A binder for this site on a bacterial TGS domain-containing protein had to fit a surface of strands and loops where arginines and acidic residues lay among small nonpolar groups. The problem was to pair those charges while also covering the hydrocarbon between them.

Target sequence: MVHIRFEGRSVDVPKTQLGIAAGMNDVAVKERVARHLDVNSDRLSAYVIDRRPSGDLIIRPEAVYG

Starting minibinder, 82 residues: SVSRRRLRRIYDYLRRHGMEEEAKELMKEIYELGLEEDEEIRELLEKIERQARRGVSPRQVRDNLDALFALIYMVRKERAAQ

This is the structural model for those sequences.
């Protein structure tokens, strides 16, 4: 399952629906997520793919600022 | 720990900018999950409070809120798996 938090909305999407396979890198995952959201992939440039031991992916902004 | 005064300032800021439902949910989650002791969440709340004091745009605050809610989702889901 992929959990996407984007601009105040939370969506859960199966990996198969996004075409996400095991071992897919972060750039490729972000491209699939951006396509699903119907936004340009640069809208996700500050996002991270938080990969959980369960196999779930959490797509969220990186919220670390000094 | 996060002070109640800080949480109230964040709540009021979010409410003024049309994010009252998110503010209610955030306060509920912090209380129910005991998140005031989580260091990452504490840091994000301090960032949001600083943004509120400066009067920066709600968009800048939105990213920090989204990160907070995603981390809360992770905590909730991982506790349910135990």
């Amino acid at each position: 399952m992929v959990h996407i938090r984007f601009e105040g909305r939370s969506v859960d999407v199966p990996k198969t629906q996004l075409g996400i396979a095991a071992g897919m890198n972060d750039v490729a995952v972000k491209e699939r997520v951006a396509r699903h959201l119907d936004v340009n992939s640069d809208r996700l440039s500050a996002y991270v793919i938080d990969r959980r031991p369960s196999g779930d992916l959490i797509i969220r902004p990186e919220a670390v600022y000094g | 720990s996060v002070s109640r005064r800080r949480l109230r300032r964040i709540y009021d800021y979010l409410r003024r900018h049309g994010m009252e439902e998110e503010a209610k949910e955030l306060m509920k989650e912090i209380y129910e999950l005991g998140l005031e002791e989580d260091e990452e969440i504490r840091e994000l709340l301090e960032k949001i409070e600083r943004q509120a004091r400066r009067g920066v745009s709600p968009r800048q605050v939105r990213d920090n809120l989204d990160a907070l809610f995603a981390l809360i989702y992770m905590v909730r889901k991982e506790r349910a798996a135990q």

All structures and outcomes were computed by modelling, and none was measured in an experiment. The starting design met the target mainly through its fourth helix, with some help from the third. Each mutant was compared with the template, the best design up to that point. Edited residues always belong to the binder.

The first mutant was Arg62→Asn + Lys77→Tyr. Arg62 had lain against target Glu7 and Gly8, near the like charge of target Arg5, and Lys77 had formed a salt bridge with target Asp56. Predicted affinity decreased. Asn62 made no lasting contact, while Tyr77 touched and hydrogen-bonded to Asp56. Losing either the loop contacts or the charge pair could have outweighed any relief from repulsion.

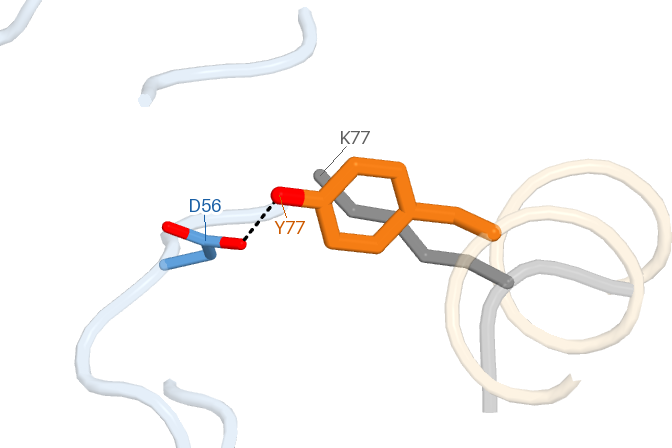
Lys77→Tyr beside target Asp56, with the old side chain gray, the new one orange and target residues blue. The close-ups each come from a single predicted structure, whose polar contacts are dashed; only those that persist from model to model count as bonds in the text.

Ala67→Ser + Tyr73→Ile altered an alanine that grazed target Arg60, Pro61 and Ala63, and a tyrosine that rested on target His3 and Ile58. The pair was predicted to impair binding severely, and no reliable complex emerged. Isoleucine may have covered less of the strands than the aromatic ring, although the serine could also have been responsible.

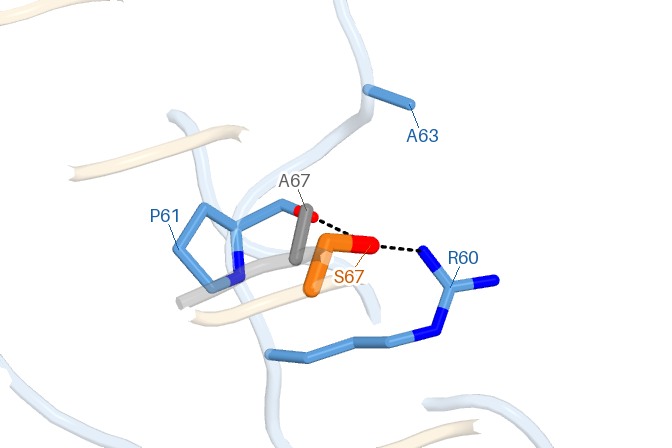
Ala67→Ser near target Arg60, Pro61 and Ala63.

In Asp63→Leu + Ala70→Phe, the original residues had contacted target Pro61 and Arg60, respectively. Predicted affinity fell sharply. The binder could not be placed with confidence, so any cause was conjectural: a phenyl ring may not have fitted where a methyl group met the target, or the aspartate's polarity may have mattered.

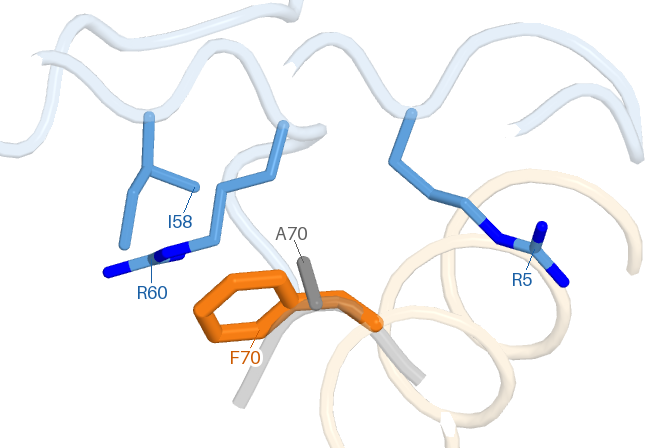
Ala70→Phe with target Arg5, Ile58 and Arg60.

Ala67→Gln alone replaced the methyl group that skimmed target Arg60, Pro61 and Ala63. A large decrease in predicted affinity followed. Gln67 touched Ala63 and hydrogen-bonded to its backbone, and binder Met74 reached target Ile58, but binder Leu44 lost Ala63. The longer side chain probably disturbed a close fit by more than its hydrogen bond could repay.

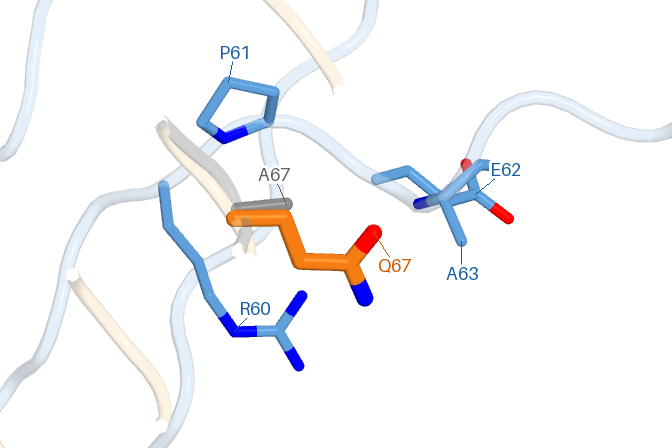
Ala67→Gln beside target Arg60, Pro61, Glu62 and Ala63.

Leu44→Arg changed a third-helix residue that had leaned on target Ala63. Predicted affinity was essentially unchanged. Arg44 only brushed Ala63 and target Tyr65, while binder Asn64 gained a hydrogen bond to the backbone of target Val64. The leucine contact appeared dispensable, or at least easily offset.

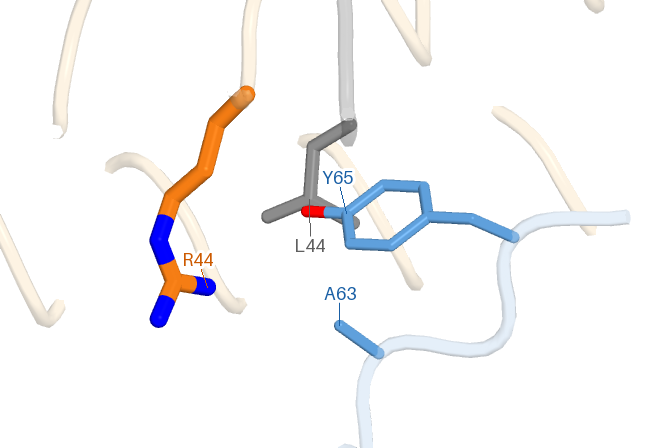
Leu44→Arg near target Ala63 and Tyr65.

Leu71→Ile rearranged a side chain that had been in marginal contact with target Arg60. This edit was predicted to improve binding, and the mutant became the template. Ile71 sat more fully against Arg60, and binder Lys47 shifted from target Tyr65 to Val64. Branching nearer the backbone may have suited the arginine's hydrocarbon stem, or slightly reseated the helix.

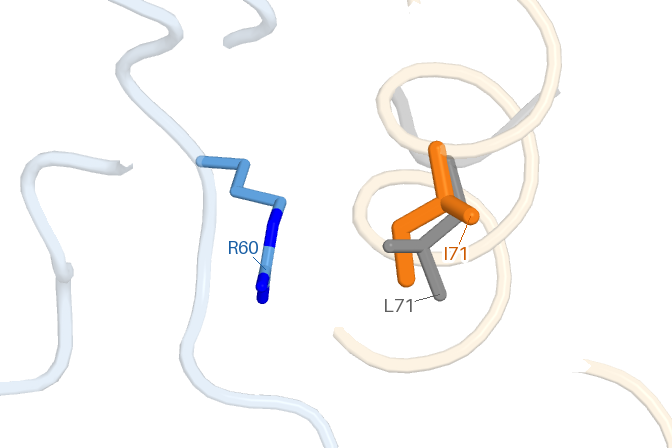
Leu71→Ile beside target Arg60.

Lys77→Asp reversed the charge of the residue paired with target Asp56. Predicted affinity dropped steeply, and the model found no dependable binding arrangement. The edit presumably replaced attraction with repulsion between two carboxylates. Together with the smaller loss in the Tyr77 mutant, this suggested a preference for positive charge here.

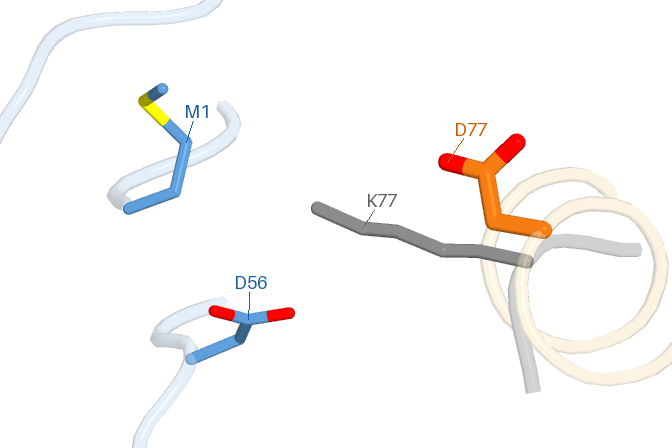
Lys77→Asp near target Met1 and Asp56, with the mutant laid onto the earlier design's pose.

Leu44→Phe + Ile71→Tyr put aromatic rings in place of residues touching target Ala63 and Arg60. Predicted binding stayed about level. Phe44 made only glancing contact with Ala63, Tyr71 had no persistent partner, and binder Met74 gained target Ile58. Both positions seemed able to accommodate bulk without using it at the interface.

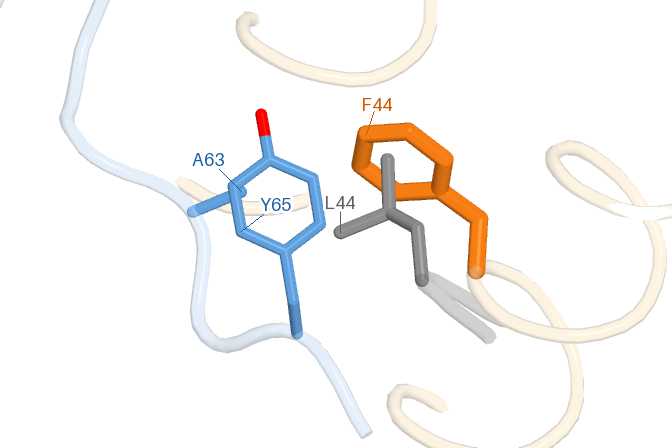
Leu44→Phe near target Ala63 and Tyr65.

The next mutant, Ile71→Gln + Met74→Ile, changed residues lying against target Arg60 and Arg52, respectively. Predicted affinity increased, and both edits were carried forward. Ile74 contacted target Ile58 as well as Arg52, whereas Gln71 made no stable contact and binder Asp66 lost its salt bridge to target Arg5. Nonpolar packing between the two isoleucines was a plausible source of the gain, but neither edit was tested alone. Contact from position 71 was evidently not required.

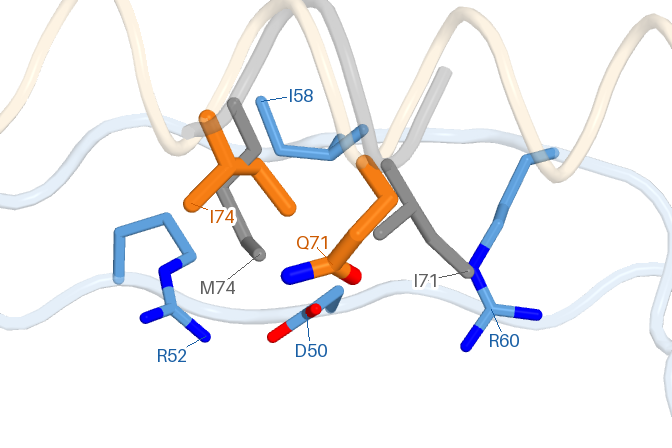
Met74→Ile and Ile71→Gln with target Asp50, Arg52, Ile58 and Arg60.

Phe69→Ile + Glu78→Thr removed a ring that lay on target Arg5 and a carboxylate that paired with target Arg52. The mutant was predicted to bind far more weakly and yielded no trustworthy pose. Arginine can both stack with aromatic rings and pair with acids, so either loss could have contributed.

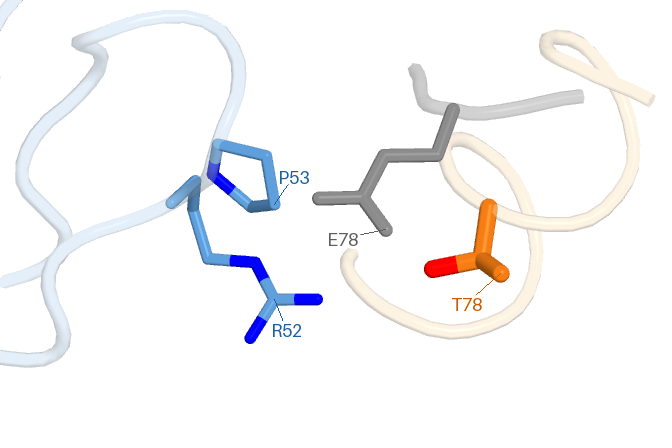
Glu78→Thr near target Arg52 and Pro53.

Asp66→Glu added one methylene to a residue that touched target Arg5 and Pro61 and hydrogen-bonded to the backbone of target Glu7 and Gly8. Predicted affinity decreased markedly. Glu66 kept those interactions and even restored the Arg5 salt bridge, but binder Arg62 lost Glu7 and Gly8, and binder Leu44 lost target Val64. Holding the same backbone groups with a longer side chain may have displaced the helix.

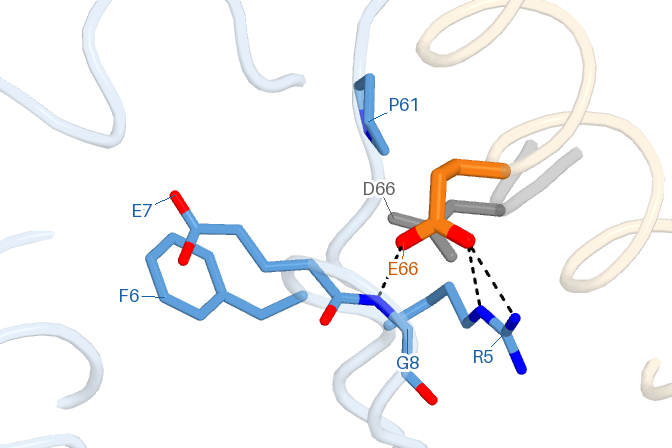
Asp66→Glu with target Arg5, Phe6, Glu7, Gly8 and Pro61.

In Gln51→Arg + Glu78→Gly, the glutamine had touched target Tyr65 and the glutamate had bridged to target Arg52. These edits were predicted to impair binding greatly. Arg51 met target Val64, which binder Leu44 and Lys47 no longer touched. Gly78 had no partner, and the bridge from binder Lys77 to target Asp56 also vanished. Glycine may have loosened the helix end besides removing a charge. Both mutants lacking Glu78 had thus suffered large predicted losses, although each carried a second edit.

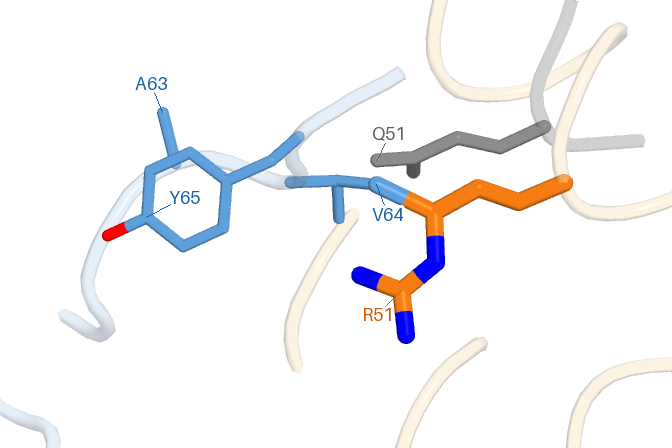
Gln51→Arg near target Ala63, Val64 and Tyr65.

Ser3→Ala + Arg76→Lys involved residues in the first and fourth helices, neither in regular contact with the target. Predicted affinity rose, making this mutant the template. The new residues also stayed clear of the target, but binder Glu22 and Asp66 both gained salt bridges to target Arg5. Binder Arg62 came near that same arginine and lost target Gly8, and binder Leu44 lost target Val64. The benefit was probably indirect, perhaps through a small shift in the helical bundle, and could not be assigned to one edit.

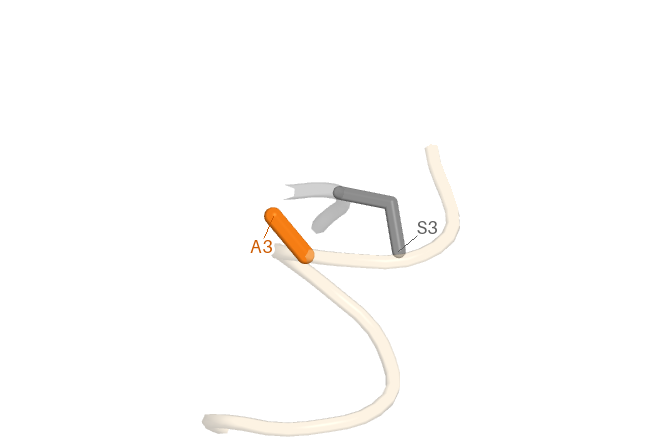
Ser3→Ala, with no target residue close enough to be drawn.

Glu29→Gln + Ile72→Val likewise changed residues without consistent target contacts, in the second and fourth helices. Predicted affinity declined substantially. Neither replacement engaged the target, and binder Glu25 took over from Glu22 in pairing with target Arg5. The contacts did not explain so large a loss; weaker internal packing or reduced negative charge remained possibilities.

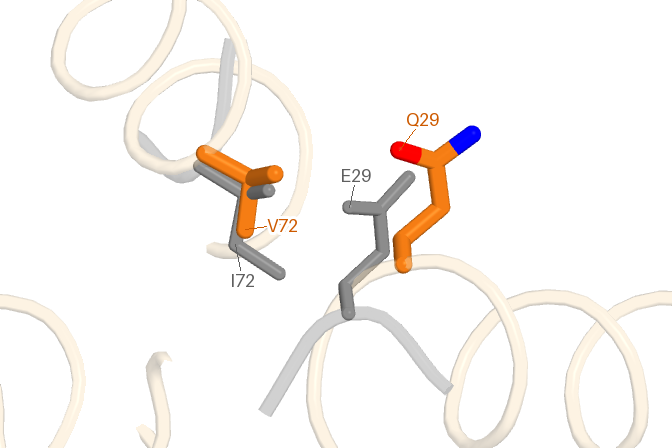
Glu29→Gln and Ile72→Val, with no target residue near enough to show.

Gln60→Arg + Phe69→Trp replaced a glutamine with no fixed target partner and the ring resting on target Arg5. There was no appreciable change in predicted affinity. Trp69 maintained the Arg5 contact, binder Arg60 grazed target Gly66, and binder Arg62 regained target Gly8. A larger aromatic face apparently served about as well as phenylalanine.

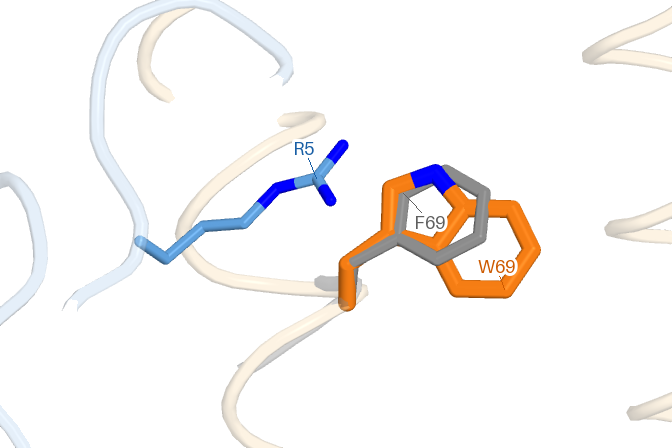
Phe69→Trp against target Arg5.

Leu35→Ile + Arg59→Lys altered a loop residue and a fourth-helix residue, neither of which held a contact with the target. The combination was predicted to impair binding. Both positions remained unengaged, but the salt bridge from binder Glu22 to target Arg5 was lost. Even conservative edits may therefore have repositioned the second helix.

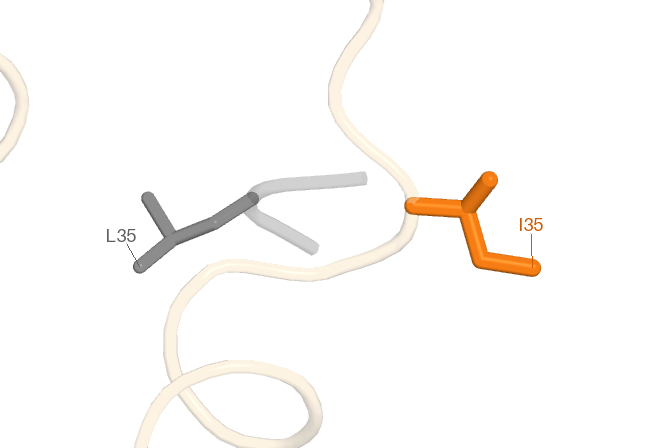
Leu35→Ile, with the old binder laid onto the new pose and no target residue close enough to be drawn.

The best design overall was the Ser3→Ala + Arg76→Lys mutant, which differed from the start by Ser3→Ala + Leu71→Gln + Met74→Ile + Arg76→Lys. Its predicted affinity was far higher than that of the starting design, and its interface was modelled with confidence.

Final sequence: SVARRRLRRIYDYLRRHGMEEEAKELMKEIYELGLEEDEEIRELLEKIERQARRGVSPRQVRDNLDALFAQIYIVKKERAAQ

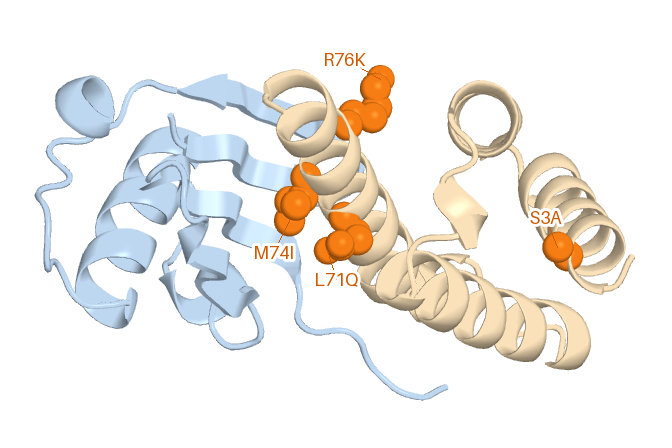
The whole final complex, with the target pale blue, the binder pale orange and side chains that differ from the start as orange spheres.

The predictions favored a binder whose fourth helix matched the target in both charge and side-chain length. Around target Arg5, they favored an aromatic residue at binder position 69, a supporting acid at 22, and aspartate at 66, which also held the backbone of target Glu7 and Gly8. At the helix end, they favored Lys77 opposite target Asp56 and, on less direct evidence, Glu78 opposite target Arg52. Between these groups, binder Tyr73 covered target His3 and Ile58 and hydrogen-bonded to target Asp12, while binder Ile74 met target Arg52 and Ile58. Binder Arg62, Asp63 and Asn64 completed the interface at target Glu7, Pro61 and Val64, respectively.

Small side chains appeared preferable at binder position 67 and possibly 70, whereas 44 and 71 tolerated varied chemistry. The edits to avoid were an acid at 77, glutamate at 66 and glutamine at 67, the last two despite the polar contacts they added. Positions away from the interface also called for care, since edits there moved predicted affinity in both directions.